# Fitting a nanobody to a Lactobacillus effector binding domain

A surface that mixes exposed hydrophobic side chains with asparagines, acidic residues and open backbone groups poses a chemical problem. A binder gains by covering the greasy parts, but each polar group it buries loses water and needs a new partner. The site studied here, on an integron-associated effector binding protein domain-containing protein from Lactobacillus, presented such a mixture. All structures were modelled, and every effect on binding came from a calculation rather than an experiment.

The target, possibly one domain of the full protein: MEKEIAELTFIGKAYPDSLMDANASFAGSNQELENDQVFQDFLAEQGLTDQRASLIVFGPEDFMYWYGVVTDQDVDQPSGLLKFRLPSARVFEAEEQTNAAYFDLPLNFELPKFLDEAGDLGAKFQAGLADSPNPYILRQLDLGSKKLTKSLYL

The starting nanobody (VHH): QVQLQESGGGLVQAGGSLRLSCAASGSIFSKALMDWDRQAPGKQRELVATIANGGFILYADSVKGRFTISRDNAKNTVYLQMNSLKPEDTAVYYCNATVLDRRLLPTNYWGQGTQVTVSS

Predicted complex (target, then binder):
Amino acid sequence: MEKEIAELTFIGKAYPDSLMDANASFAGSNQELENDQVFQDFLAEQGLTDQRASLIVFGPEDFMYWYGVVTDQDVDQPSGLLKFRLPSARVFEAEEQTNAAYFDLPLNFELPKFLDEAGDLGAKFQAGLADSPNPYILRQLDLGSKKLTKSLYL
Amino acid sequence: QVQLQESGGGLVQAGGSLRLSCAASGSIFSKALMDWDRQAPGKQRELVATIANGGFILYADSVKGRFTISRDNAKNTVYLQMNSLKPEDTAVYYCNATVLDRRLLPTNYWGQGTQVTVSS
């Protein structure tokens, strides 16, 4: 489903492609942040303890994987965390029911499925990636409701 | 260039067993997600089992408990042990490798397929 979304603030840590594990996953990086007390304190302070997110930022020859949380509030990150401002944009959005183990899935398992679900928009995203102003894939999970939202920025 | 070669298909009676093999050439085996997919006549291709190098494994519900996927990294080979075979398991079985480049763009490599026929 295509829709317009507002600016979002992503707070968390960023991990380069070299930290992808033998399953093509960031499970270890996700666990590192889950064990980070600064992150847990931030979540409690902001009332975001039931929220998790991952972000893929595609570069011209590589990518950066982010794990953390998103909010519609423009908040500052605590020391030791990073902040990424996602622009207002059109997105292709898909929803499903899952749990936090979703973030540990291999990217070569989950990502092709999402791009295929997006049909022509997924194909255009891949073809235009070198020149895209919005080279982002965002995944948001509410742990309580188990609602996962996947956004392909257009 | 990556090449995938399936073997081990054939005709078997219901309740029997077969072991499929998929030999991969090239240097991508350790990076690839290796799948077994199947396609019965008049049906869409479906995932049967998935294995990654780091130990991730997933099975389709229809084969759980009967099929086992495994890999031998020294031989660059993935296996599908198929036990308690049923007529509905009759299909062409395909080996597939999915590799992401440094920009997470997927490339899929497919084998030619091997026929499995389960008679009653």

Residues were numbered sequentially along each chain, without an antibody numbering scheme. Every change was made in the binder, and each design was compared with its template, the best design up to that point.

## The centre of the site and the CDR2 turn

The first design combined N53→D in CDR2 with T98→F in CDR3. N53 had only grazed target A22 and N23, while T98 had rested against target N108. Predicted affinity fell steeply, and the complex could not be modelled reliably. A new charge or an oversized ring could have been responsible, but the two were not tested apart.

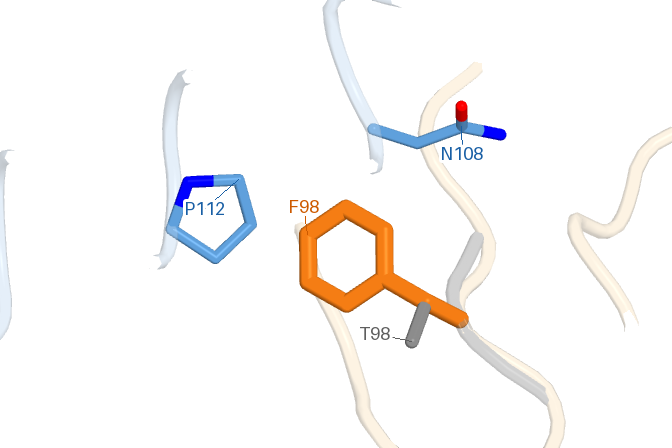
T98→F is overlaid on the template's pose near target N108 and P112, with the old side chain gray, the new one orange and target residues blue. Here and below, any dashes link polar atoms that lie close in one sampled model; the description keeps to bonds found in a majority of the models.

G54→P and G55→M replaced the glycines of the CDR2 turn. Both had hydrogen-bonded through their backbones to target N23, and G54 also to the backbone of target A22. This design was predicted to bind worse. Neither new residue kept a steady contact, and binder A52 and F56 also let go of target N23, although binder K31, A52 and N53 picked up other interactions. Proline lacks an amide hydrogen and both replacements restrict the backbone, so the turn had probably been reshaped.

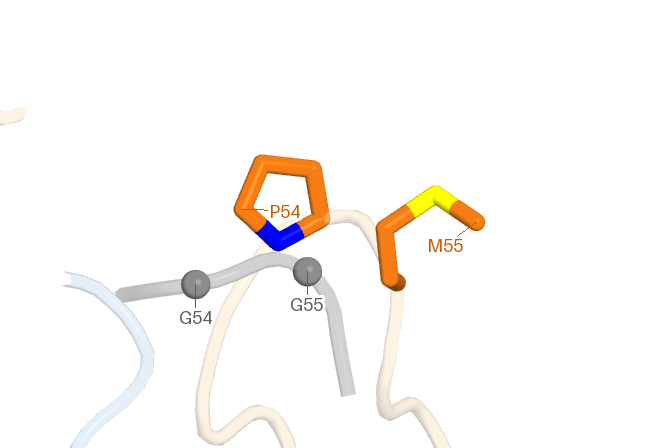
G54→P and G55→M are shown with the old binder laid onto the new pose and no target residue near enough to draw.

## CDR3 and the target's acidic loop

R103→S shortened a CDR3 arginine that had hydrogen-bonded to the backbone of target P60 and lain against target P60, E61 and L129. The design underperformed in silico. Serine only brushed target F58 and L129, which suggested that, in this version of the loop, it could not replace the contacts of the longer side chain.

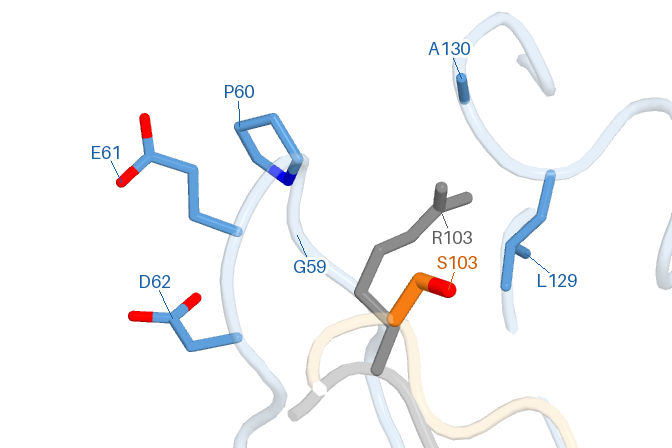
R103→S is shown beside target G59 to D62, L129 and A130.

L100→Y put an aromatic ring in place of a leucine that had nestled against target L107 and N108. It was predicted to be severely damaging, and no dependable binding arrangement emerged. Tyrosine may have been too long and rigid for the space that leucine filled.

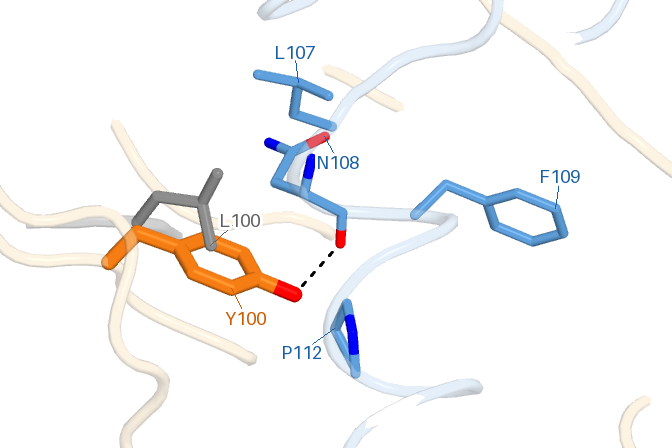
L100→Y is shown with target L107, N108, F109 and P112.

## The surface around target F109

L33→K in CDR1 came with L58→S in CDR2. Both leucines had touched target F109, and L33 had also met target N108. Predicted affinity dropped sharply, leaving no trustworthy pose to inspect. A charged and a small polar side chain would plausibly make a poor cover for a phenyl ring, though their separate effects remained unknown.

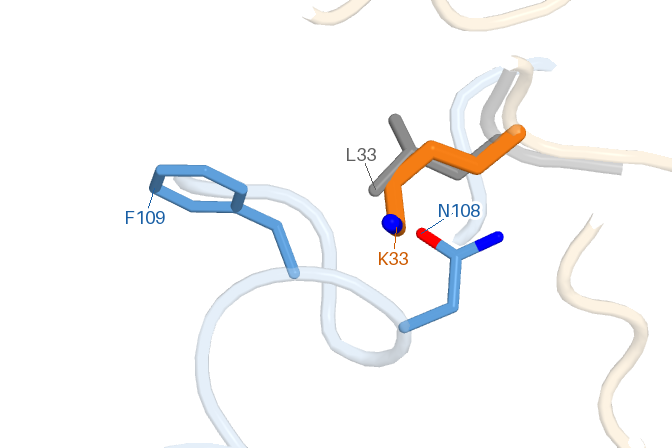
L33→K is shown next to target N108 and F109.

Another design paired F56→N with R103→P. F56 had leaned on target N23, L105 and P106, with a backbone hydrogen bond to N23, while R103 had engaged target P60, E61 and L129. The pair was predicted to be strongly deleterious, and the binder could not be placed with confidence. Lost aromatic packing, a kink in CDR3, or both might have explained this.

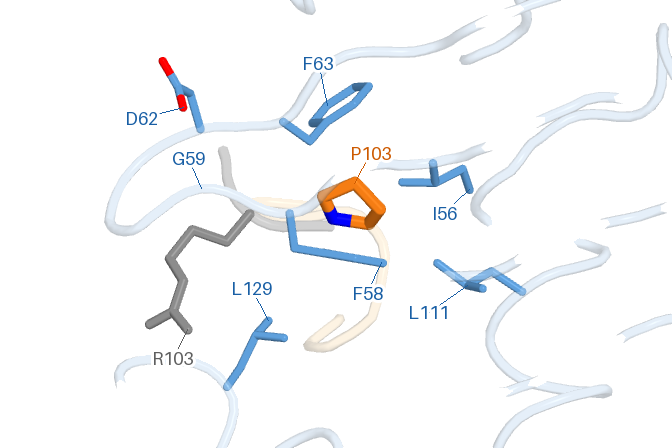
R103→P is overlaid on the template's pose, with target residues including F58, G59, D62 and F63.

L33→Y changed only the leucine lying against target N108 and F109. This design was predicted to bind far worse and yielded no reliable complex. Tyrosine offers ample nonpolar surface, so the position seemed to depend on size and shape as well as hydrophobicity.

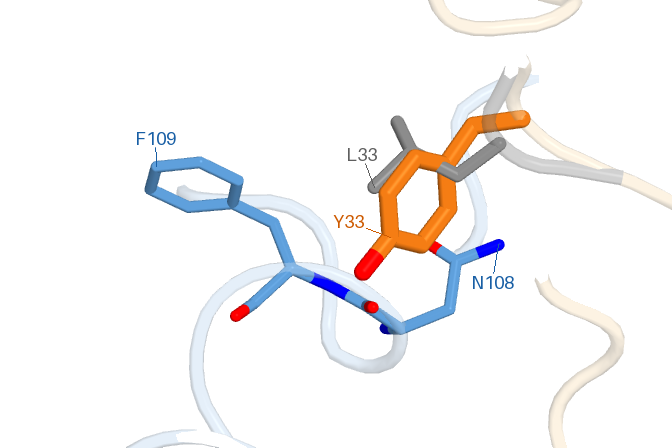
L33→Y is overlaid on the template's pose beside target N108 and F109.

## The C-terminal side of CDR3

L105→I altered the branching of a binder leucine that had rested on target Q126. The change was predicted to be neutral, and the starting sequence remained the template. Isoleucine made only glancing contact with Q126, so that packing apparently mattered little in this setting.

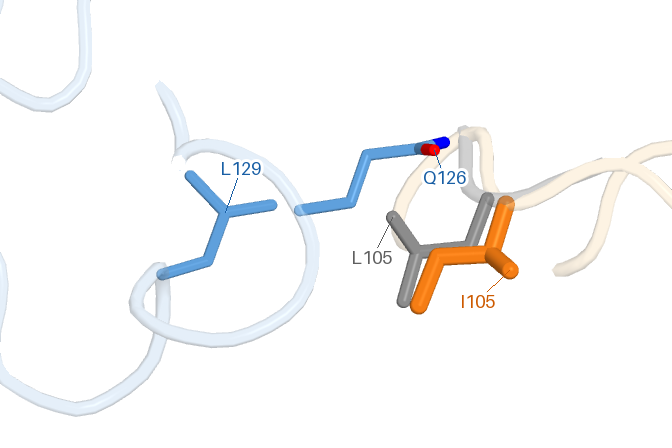
Binder L105→I is shown with target Q126 and L129.

N108→R changed the binder's own N108, which had made no consistent contact with the target. Predicted affinity rose, and this design became the template. The arginine formed a salt bridge with target D116, and binder framework residue L47 came against target F109. A long, positive side chain had probably reached an acidic partner that asparagine could not, without giving up an existing contact.

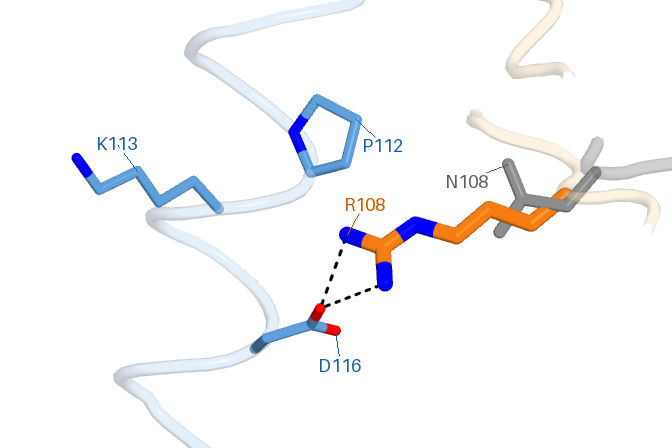
Binder N108→R is shown with target P112, K113 and D116.

## CDR2 and the target's asparagines

A52→N put an amide where a methyl group had touched target N23. The design outperformed its template in silico and was carried forward, with R108 retained. N52 hydrogen-bonded to the backbone and side chain of target N23 and to target N108. Binder N53 also bonded to target N108 and binder F56 reached target F109, while the L47 contact and some contacts of binder G55 and F56 with target N23 lapsed. An amide both donates and accepts hydrogen bonds, which likely suited a position between target asparagines.

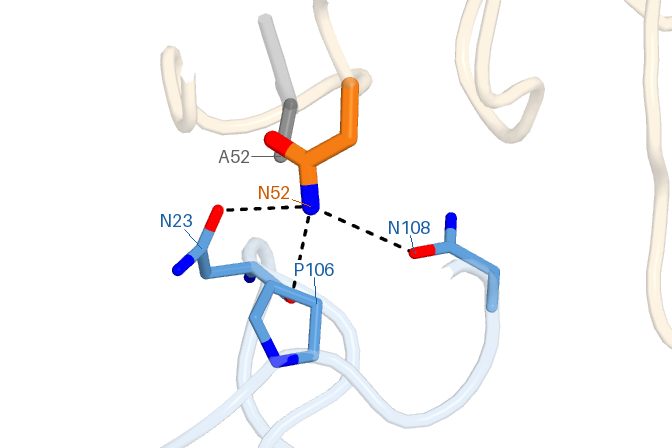
A52→N is shown among target N23, P106 and N108.

G55→P replaced a glycine that by then only skimmed target N23. It was predicted to be deleterious. Proline packed against N23, but binder N52 lost its hydrogen bond to target N108. Stiffening the turn may have shifted that nearby amide, costing more than the added packing returned.

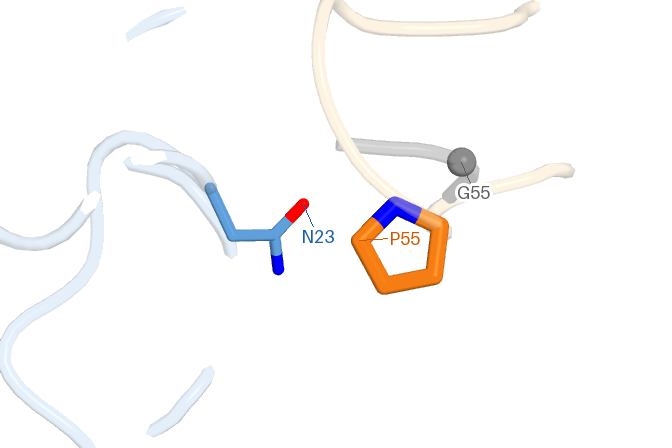
G55→P is shown beside target N23.

## The central leucines and the CDR3 tip

L33→P and L100→A were made together. L33 had covered target N108 and F109, and L100 had met target L107 and N108. The design underperformed badly in silico, with no credible pose. Packing on both sides of target N108 had probably been removed, and proline might also have distorted the binder's backbone.

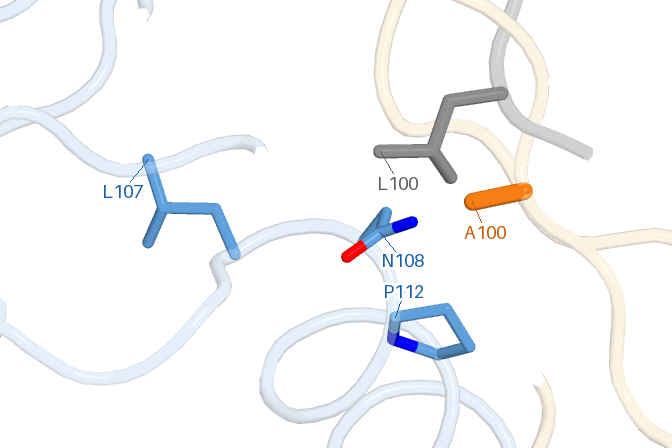
L100→A is shown with target L107, N108 and P112.

R103→S then reappeared alongside L104→G. In this template R103 had lain along target P60, E61 and D62, while L104 had sat among target I56, F58, F63, L107 and L111. The combination was predicted to be advantageous and became the template. S103 hydrogen-bonded to the backbones of target G59 and P60, whereas G104 made only faint contacts. In CDR2, G55 and F56 regained contacts with target N23, N52 traded its bond to that side chain for packing, and N53 lost its bond to target N108. Binder T98 also left target P112.

Because R103→S alone had underperformed on an earlier template, its effect appeared to depend on context. Glycine may have let the loop bend so that serine could reach the target backbone. L104→G was never tested alone, however, and the contacts did not fully explain why so much hydrophobic packing could be spared.

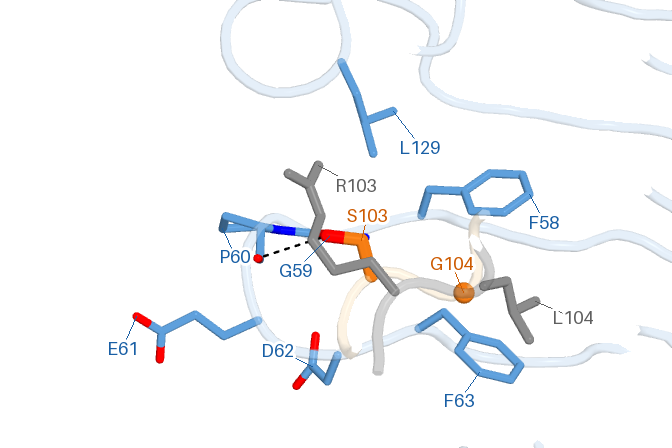
R103→S and L104→G are shown with target F58 to F63 and L129.

G104→S and L105→N changed the same tip. G104 had lightly touched target F58, F63 and L111, while binder L105 by then lay against target F58, F125, Q126 and L129. Predicted affinity fell a long way. S104 made only slight contacts, and N105 hydrogen-bonded to the backbone of target A127 while touching A127 and L129. Among other shifts, binder R102 lost its backbone bond to target D62. The new polar contacts apparently could not make up for losing leucine's packing, glycine's flexibility, or both.

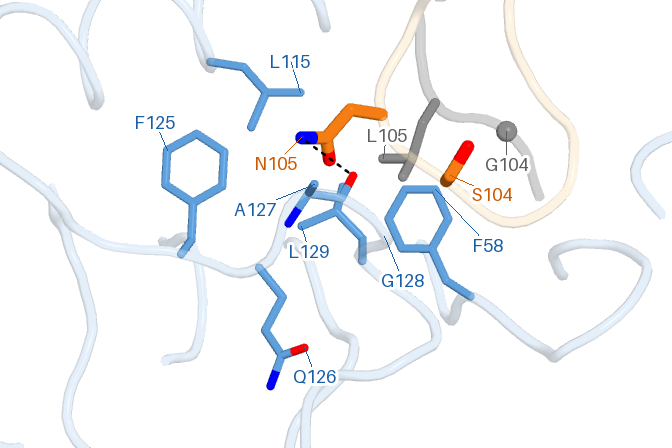
Binder G104→S and L105→N are shown with target F58, L115 and F125 to L129.

## Around the target's M20 to A24 loop

N53→T exchanged a CDR2 residue that had been in only marginal contact with target A22 and N23. The change was predicted to be tolerated, with no clear gain, and was not kept. Threonine hydrogen-bonded to the backbone of A22, but the backbone of binder K31 lost its bond to target N108. The two effects may have cancelled.

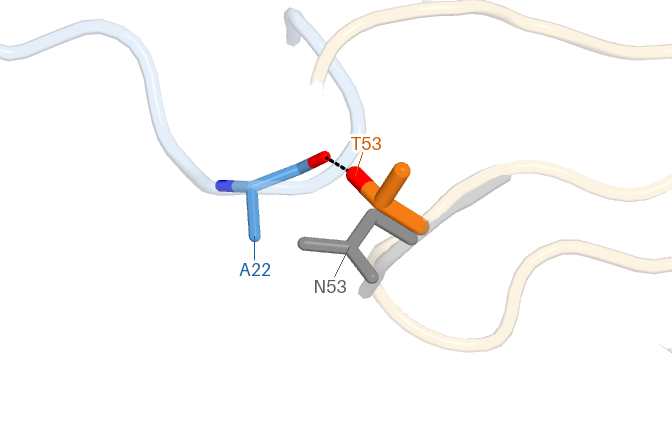
N53→T is shown next to target A22.

L100→V was combined with R102→Q. L100 had contacted target M20, L107 and N108, while R102 had lain against target E61 and paired backbone to backbone with target D62. The design was predicted to bind much worse, and its pose was too uncertain to interpret. Valine's shorter reach and the loss of positive charge beside an acidic loop were both plausible causes.

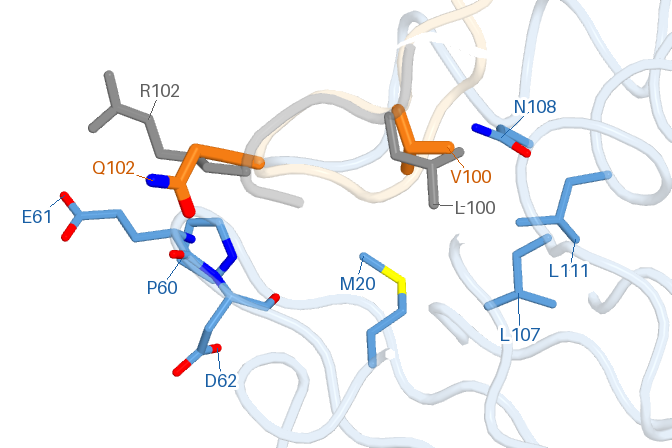
L100→V and R102→Q are overlaid on the template's pose, with target residues including M20, E61, D62, L107 and N108.

L100→E changed only the leucine facing target M20, L107 and N108. It was predicted to be highly damaging, and no convincing complex was obtained. Burying a carboxylate against methionine and leucine would probably strip away its water without supplying a countercharge.

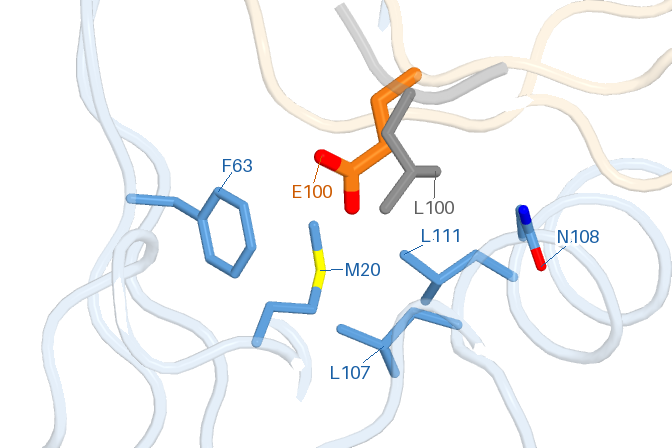
L100→E is overlaid on the template's pose near target M20, F63, L107, N108 and L111.

G54→Y added a large side chain where glycine's backbone had hydrogen-bonded to target A22 and N23. The design underperformed in silico. Tyrosine packed against both residues, and new contacts joined binder L58 to target F109 and binder P106 to target Q126. However, the backbone bonds at position 54 disappeared, along with the hold of binder N52 on target N23 and N108. The close approach of this turn seemed to depend on glycine.

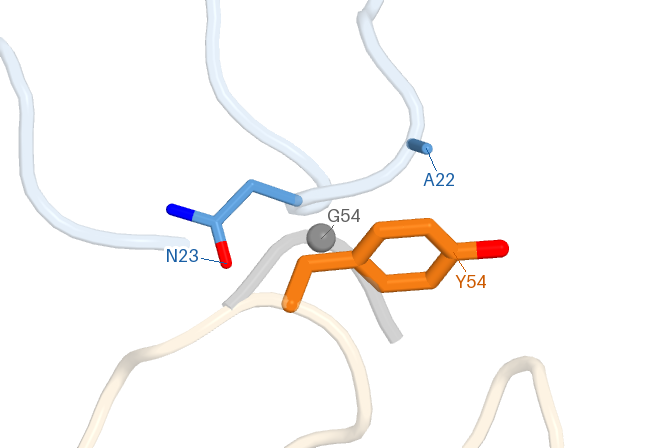
G54→Y is shown with target A22 and N23.

## The whole interface

The best design carried A52→N, R103→S, L104→G and N108→R. It was predicted to bind far better than the starting nanobody, and its interface was modelled with confidence.

Its sequence: QVQLQESGGGLVQAGGSLRLSCAASGSIFSKALMDWDRQAPGKQRELVATINNGGFILYADSVKGRFTISRDNAKNTVYLQMNSLKPEDTAVYYCNATVLDRSGLPTRYWGQGTQVTVSS

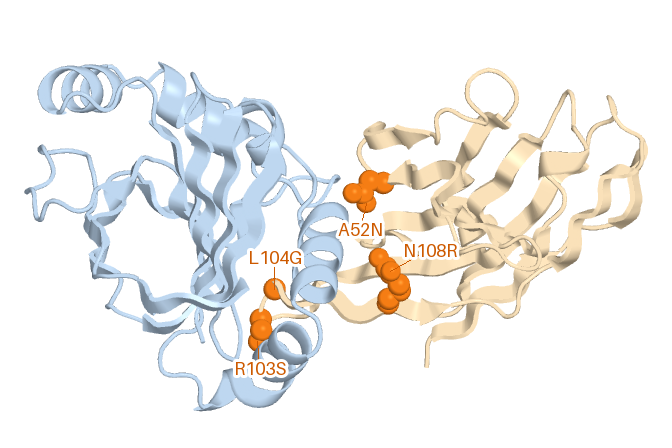
The final complex is shown with the target pale blue, the binder pale orange and the side chains that differ from the start as orange spheres.

At the centre, the predictions favored leucines at binder positions 33 and 100, covering target M20 and L107 to F109, with T50, F56 and T98 packed around them. Every design that replaced either leucine was predicted to bind far worse, including those with only a tyrosine at either position or a glutamate at 100. The case for keeping binder F56, T98 and R102 was less direct, since each was changed only in a pair.

In CDR2, they favored an asparagine at 52 to bridge target N23 and N108, and glycines at 54 and 55 to bring the backbone close to target A22 and N23. Position 53 tolerated threonine. In CDR3, they favored small, flexible S103 and G104 as a pair, probably a hydrophobic residue at 105 facing target F58, F125 and L129, and an arginine at binder 108 within reach of target D116.

The changes to avoid, by these predictions, were aromatic or charged replacements for the central leucines, proline or bulk in the glycine turn, and polar replacement of binder G104 and L105 together. New polar contacts were favored where they left the central packing and the shape of the CDR2 turn intact.